Client: The target is a DUF1311 domain-containing protein from Acinetobacter: MKKLMVTSSLLILGLQAAYADSKVSNQYTICMNKAGNTATMVQCLSNETARQDARLNKAYNGLISKQSKTRKQELQTAQRLWIKYRDANCKFYLDPNGGTIAQVKSANCVMNETLKRANELENLASL

The starting nanobody is: QGQLVESGGGLVQPGGSLRLSCADAGDTDGSGYRAWYRQAPGKERELVARIYSSVLAYYADFVKGRFTISRDNAKSTLYLQMNSLKPEDTAMYYCARSDRGGLEEGYWGQGTRVTVSA

Co-folded model of the target and the binder:
């Protein structure tokens, strides 16, 4: 009886699915691998944030264009609150006593929050 | 009245510097992101820089490290420090307040003129 091979396949697929949810660009990965200091790391994160922002805006515009007036207002409200949350949360990462690494942590927060929101909006558009 | 007011443009020689300012009297909570755009005669308006937070900014490729966008939330003012100016930077410069997917992207100032010539 072949009882255990199915569980091994599910574990592999589970790991691949978790890895595939990360949608950073190849350009970001290459940039970070070459980065030699915090200033260049922040540049990599800034460029990736711009890419993820474009991704987010495309998903948002596609989703909102198909909604009724009431549903547009609900989505706009949620998006404005999310922007306020991201900005406040990521500013907390900017420790005034943390030197240049605090800038990296804050920039990384902005990039990851933007990526996560882009993923969420794309998923909502698939419903 | 207009909520966005640009200032600080002028005539400058190549290699010179200017600091543009944008007062945003309608900005009550400092959230969201702001941008500088420019439009040269006969060309389309193009993004120069965008600031997503107090420390995270994006720059168009032609900037090449010469400009710095910054924001003073206490004064509700956006800045563009422009160094090493070139004749190609001659344009009308506009600040904009953008909200992702919102019509607030139409909030524009009247512009401030930058002329770079010998």
């Amino acid at each position: 009886m072949k009882k255990l091979m199915v569980t091994s396949s599910l574990l592999i697929l589970g790991l691949q699915a978790a890895y595939a949810d990360s949608k950073v660009s190849n350009q970001y990965t290459i940039c970070m691998n070459k980065a030699g200091n915090t200033a260049t790391m922040v540049q990599c994160l800034s460029n990736e944030t711009a890419r993820q922002d474009a991704r987010l805006n495309k998903a948002y515009n596609g989703l909102i264009s198909k909604q009724s007036k009431t549903r547009k207002q609900e989505l706009q409200t949620a998006q404005r609150l999310w922007i306020k949350y991201r900005d406040a949360n990521c500013k907390f990462y900017l420790d005034p006593n943390g030197g240049t690494i605090a800038q990296v942590k804050s920039a990384n927060c902005v990039m990851n929050e933007t990526l996560k929101r882009a993923n969420e909006l794309e998923n909502l558009a698939s419903l | 009245q207009g909520q966005l007011v640009e200032s600080g443009g002028g005539l400058v020689q190549p290699g010179g510097s200017l600091r543009l300012s944008c007062a945003d009297a309608g900005d009550t909570d400092g959230s969201g992101y702001r941008a500088w755009y420019r439009q040269a005669p006969g060309k389309e308006r193009e993004l120069v820089a965008r600031i997503y937070s107090s420390v995270l900014a994006y720059y168009a490729d032609f900037v090449k490290g010469r400009f710095t966008i910054s924001r003073d939330n206490a004064k509700s003012t956006l800045y563009l420090q422009m160094n090493s100016l070139k004749p190609e930077d001659t344009a009308m410069y506009y600040c904009a307040r953008s909200d992702r997917g919102g019509l607030e992207e139409g909030y524009w100032g009247q512009g401030t003129r930058v002329t770079v010539s010998a």

Where do they meet?

Consultant: On a mostly helical surface. In the binder's CDR1, D29 forms a salt bridge with target K84, and G32 a backbone hydrogen bond with target D87. V55 in CDR2 rests against target L94, and R100 in CDR3 against target N57. Numbering is sequential along each chain. All structures and binding changes here come from a model's assessment of each variant's interface, not from measurement.

Client: Call the best design so far the reference. How does the first trial, Y52R in CDR2 with D99G in CDR3, compare?

Consultant: Predicted affinity is lower. Binder Y52 only grazes target R86 and D87, as binder D99 does target I83. The variant cannot be placed reliably, so contacts don't explain the loss.

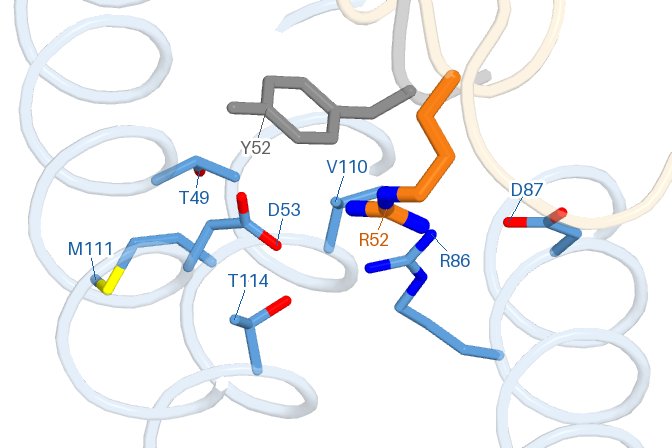
Y52R overlaid on the reference pose near target D53, R86 and D87, with the old side chain gray, the new orange and target residues blue. Only one of the repeated predictions is pictured each time, with dashes for its possible hydrogen bonds; the text follows the consensus of the predictions, so the two can differ.

Client: What about R50G and L56D in CDR2?

Consultant: They are predicted to weaken binding. Binder R50 has no consistent partner, while L56 brushes target A107. A carboxylate may suit that nonpolar spot poorly, but no dependable pose emerges, and neither change is isolated.

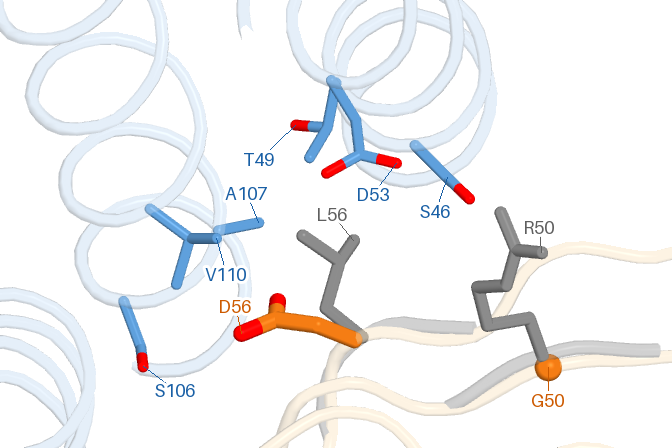
L56D and R50G overlaid on the reference pose, with target T49, D53 and A107.

Client: And A57W, in the same loop?

Consultant: It is computed to be unfavorable. The alanine makes no lasting contact, and the variant's placement is uncertain, so crowding by tryptophan is only a guess.

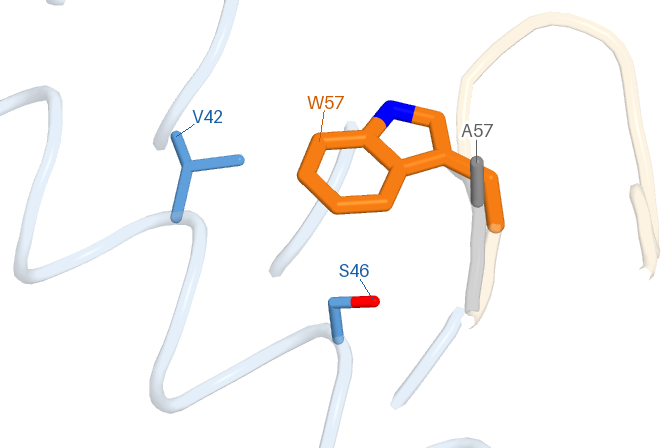
A57W overlaid on the reference pose near target V42 and S46.

Client: What does D99R do?

Consultant: The variant is predicted to bind more weakly. Reversing the charge beside target I83 might repel nearby target R80, though there is no reliable pose to support that.

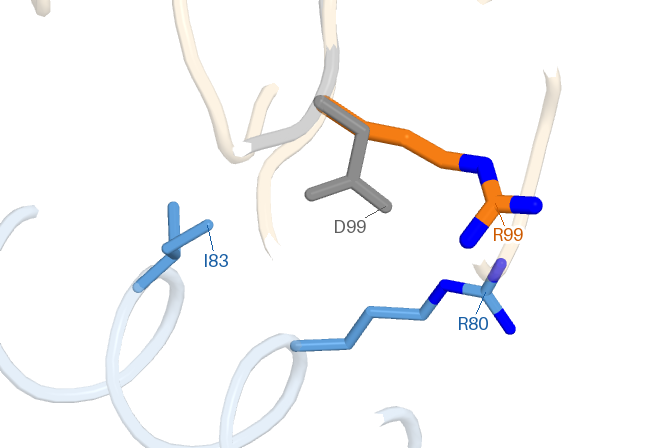
D99R overlaid on the reference pose beside target R80 and I83.

Client: How about S54M in CDR2 with R100Y in CDR3?

Consultant: Predicted affinity is higher, and this becomes the reference. Unlike the serine, M54 lies against target K91. Position 100 leaves target N57 for Q76, Q79 and R80, with a backbone hydrogen bond to Q79. An uncharged ring plausibly suits that arginine neighbor better. The binder also shifts, and its Y33 gains hydrogen bonds to target D53 and R86. Neither change can take sole credit.

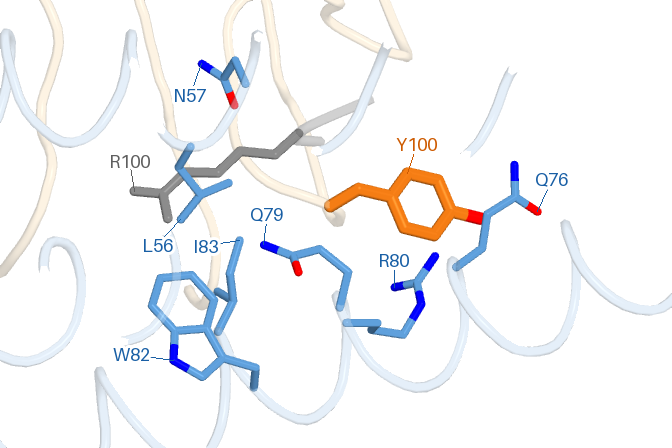
R100Y with target N57, Q76, Q79 and R80.

Client: Then Y52F with M54G?

Consultant: Together they are predicted to be harmless, with no clear gain, so the reference stays. The binder moves, taking ring 52 from target T49, A50 and D53 to D87 and V110, while G54 loses target K91. New packing of binder L103 against target Q79 may help offset the losses.

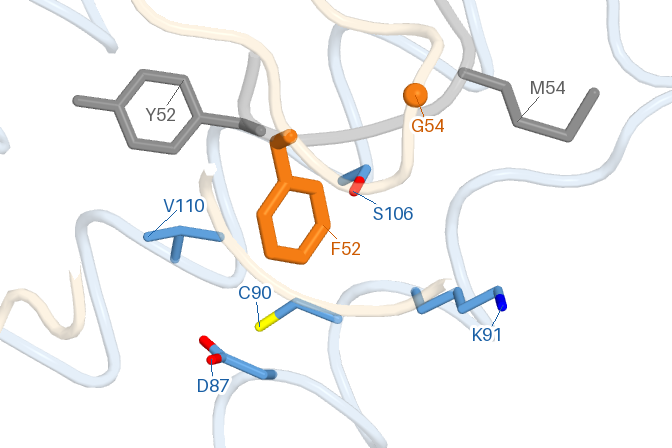
Y52F and M54G near target D87, K91 and V110, with the old binder overlaid on the new pose.

Client: What of D29L in CDR1 with R50Y?

Consultant: Predicted affinity is far lower, and no trustworthy pose remains. Leucine cannot keep the salt bridge to target K84, a plausible cause, though replacing binder R50, which skims target D53, may also matter.

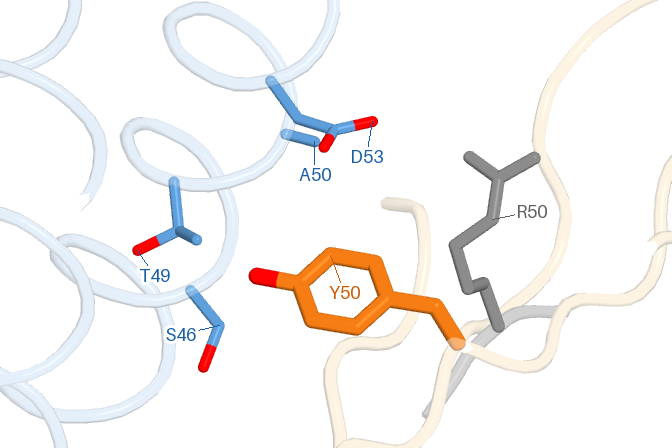
R50Y near target T49, A50 and D53.

Client: And Y58T in CDR2 with Y100L?

Consultant: This pair is predicted to strengthen binding and is carried forward. Position 58 moves from target A50 to S46. Binder L100 keeps target Q79 and R80, but loses Q76 and the backbone hydrogen bond. Smaller side chains may fit these helices more easily, though the contacts alone don't explain the gain.

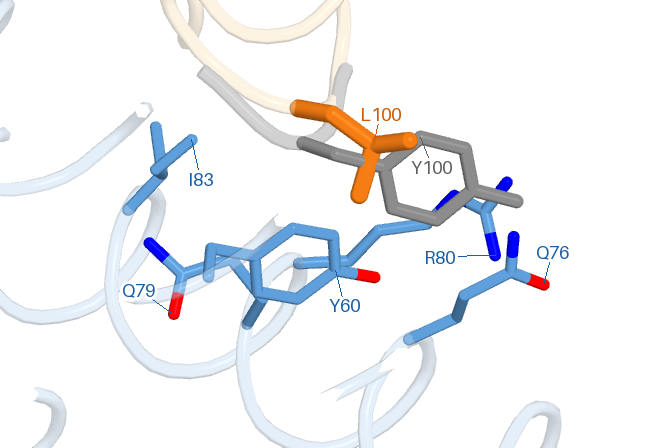
Y100L beside target Q76, Q79 and R80.

Client: What happens with Y52T and L56Y?

Consultant: They are predicted to be very harmful. Binder Y52 lies across target T49, A50 and D53, whereas threonine finds no stable partner. Binder L56 nestles among target L45, S46, T49, A107 and V110. Tyrosine keeps only A107 of these, reaching target V42 and hydrogen bonding to S106 as the binder shifts. Both changes appear to sacrifice close packing.

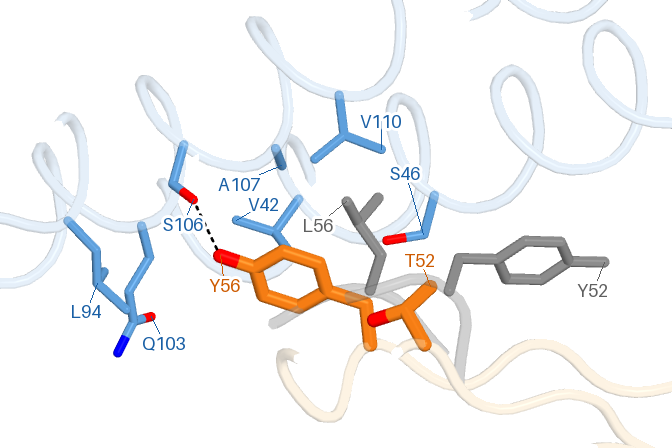
L56Y and Y52T with target V42, S106 and A107.

Client: And Y52F alone?

Consultant: Predicted affinity is lower. Phenylalanine retains target A50 and D53 but loses T49 and a backbone hydrogen bond with R86. The tyrosine hydroxyl may help seat the ring in this polar patch.

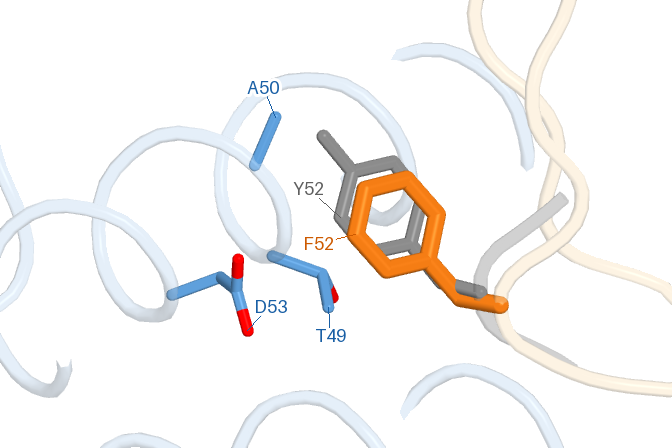
Y52F against target T49, A50 and D53.

Client: How do T58R and the CDR3 change G102P fare?

Consultant: They are computed to be unfavorable. Position 58 trades target S46 for A50. Position 102 still touches target N57 but loses its backbone hydrogen bond, perhaps because proline is rigid and lacks an amide hydrogen. Either change could be responsible.

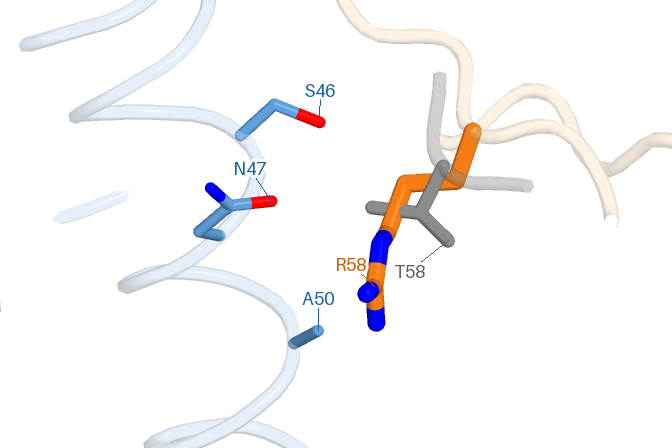
T58R beside target S46, N47 and A50.

Client: What about L56F?

Consultant: It is predicted to weaken binding greatly. Like tyrosine, phenylalanine ends up on target V42 and A107 in a shifted pose, and binder Y52, V55 and T58 each lose packing. This recess seems to suit branched leucine better than a broad ring, so hydrophobicity alone is not enough.

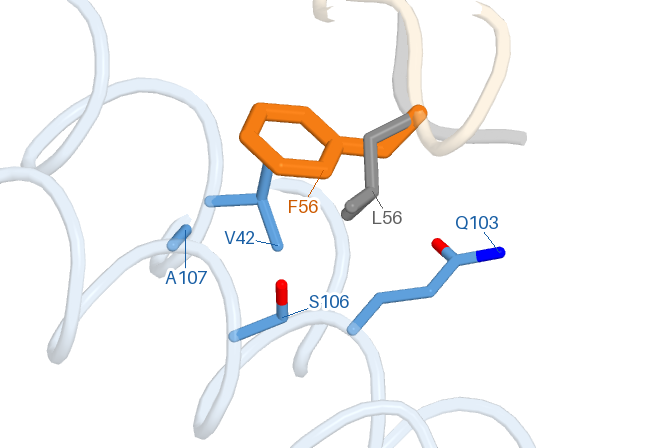
L56F near target V42 and A107, with the old binder overlaid on the new pose.

Client: And S31A in CDR1 with L100W?

Consultant: That variant is predicted to bind more weakly. Alanine still touches target K84 but lacks serine's hydrogen bond to it. Tryptophan only skims target Q79, R80 and I83, suggesting it is too bulky to settle where leucine does. The two effects cannot be separated.

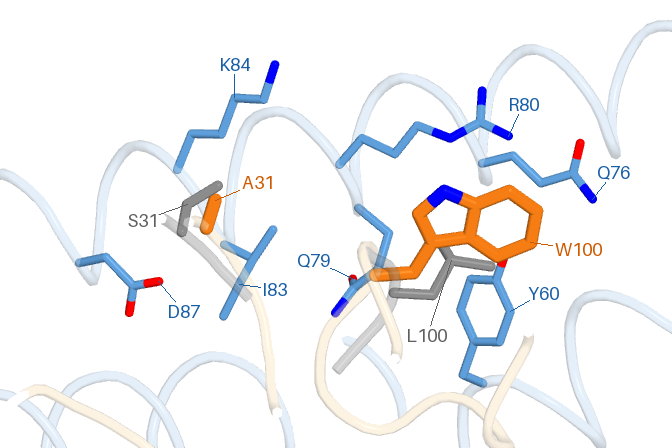
L100W and S31A with target Q79, R80, I83 and K84.

Client: What do S53T and T58V do in CDR2?

Consultant: Predicted affinity is essentially unchanged, and neither is kept. Position 53 stays against target V110, while binder V58 holds target S46 and adds A50. Both side chains remain small, which may be why the pair is tolerated.

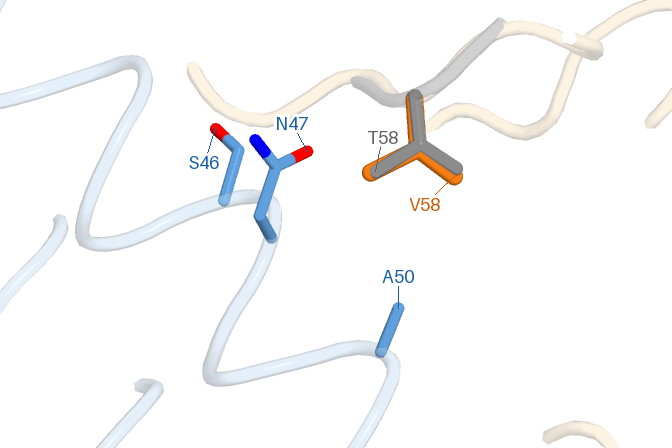
T58V beside target S46, N47 and A50.

Client: How about L103G in CDR3?

Consultant: It is predicted to be helpful and joins the reference. Leucine's packing against target N57 and Y60 disappears, but binder G102 gains a backbone hydrogen bond to target D53, and binder E104 a hydrogen bond to target N61. Glycine may let the loop bend toward these partners, outweighing some contacts lost elsewhere.

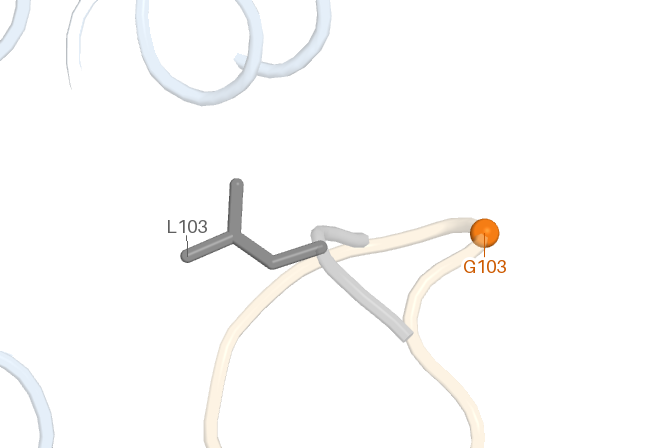
L103G, with the old binder overlaid on the new pose.

Client: And S53R?

Consultant: Predicted affinity falls sharply. The serine just reaches target V110, and the variant has no credible pose. Since threonine is tolerated in an earlier pair, a long, charged side chain may simply not fit.

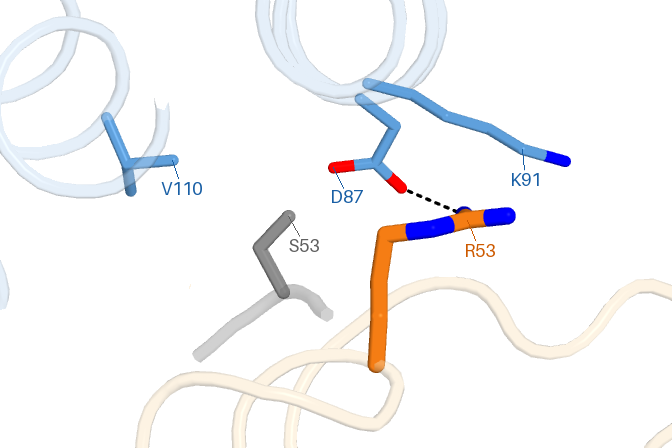
S53R near target D87, K91 and V110.

Client: What about S31F with D99P?

Consultant: They are computed to be strongly unfavorable. Proline gives up the packing and salt bridge with target R80. Position 31 slides from target K84 and D87 to D87, K91 and L94 as the binder moves. Lost charge pairing and added bulk could both contribute.

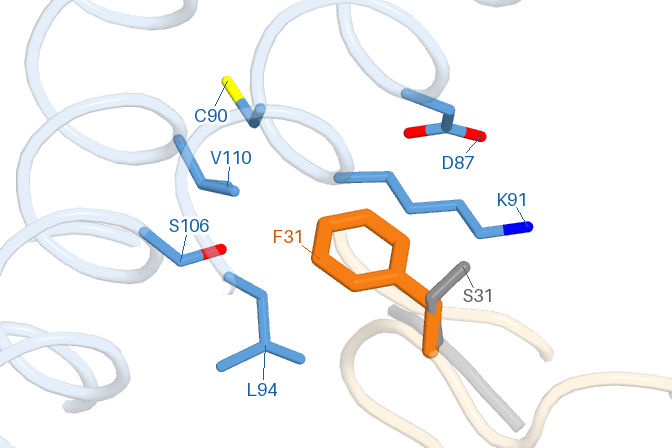
S31F near target D87, K91 and L94, with the old binder overlaid on the new pose.

Client: And T58Y with G103D?

Consultant: The variant is predicted to bind much more weakly. Tyrosine, like arginine, sits on target A50 instead of S46. Aspartate, like glycine, has no steady partner, but may restrict the loop. Binder S31 loses its packing on target K84 and D87, and a new salt bridge from binder R50 to target D53 evidently doesn't compensate.

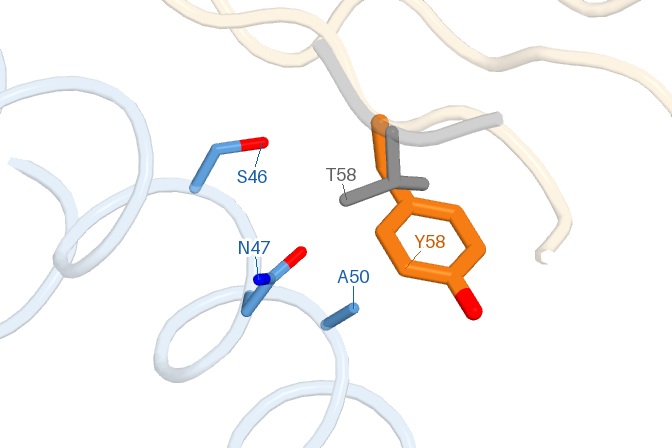
T58Y beside target S46, N47 and A50.

Client: Which design is best overall?

Consultant: The one carrying S54M, Y58T, R100L and L103G. Its predicted affinity is far higher than the starting design's, with moderate confidence in the modelled interface: QGQLVESGGGLVQPGGSLRLSCADAGDTDGSGYRAWYRQAPGKERELVARIYSMVLATYADFVKGRFTISRDNAKSTLYLQMNSLKPEDTAMYYCARSDLGGGEEGYWGQGTRVTVSA

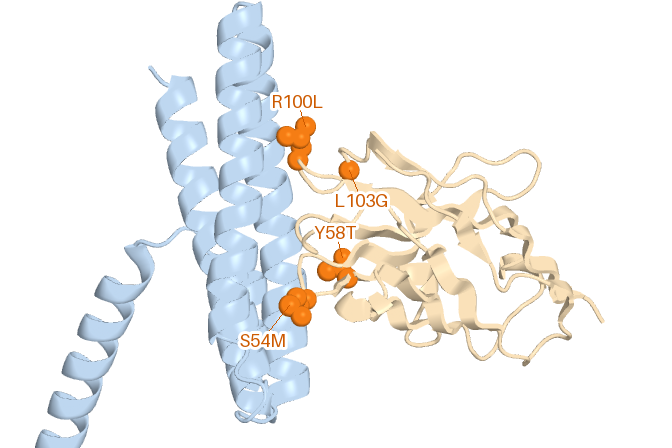
The final complex, with the target pale blue, the binder pale orange and side chains that differ from the start as orange spheres.

Client: So what does this target want from a binder?

Consultant: The predictions favor a closely fitted CDR2, with tyrosine at 52 against target T49, A50 and D53, and leucine at 56 among target S46, T49, A107 and V110. Single changes support both, as well as glycine at 103, which seems to help its neighbors hydrogen bond to target D53 and N61.

Around these, binder D29 and D99 pair with target K84 and R80, binder Y33 hydrogen bonds to target D53 and R86, and binder V55 covers target L94, Q103 and A107. Evidence mostly from paired changes favors small side chains at binder positions 31, 53 and 58, and leucine at 100 against target Q79 and R80. The predictions argue against aromatic rings at 56, arginine at 53, tryptophan at 57, proline at 102 and removing the acids at 29 and 99, though the cases at 29 and 102 rest on paired changes alone.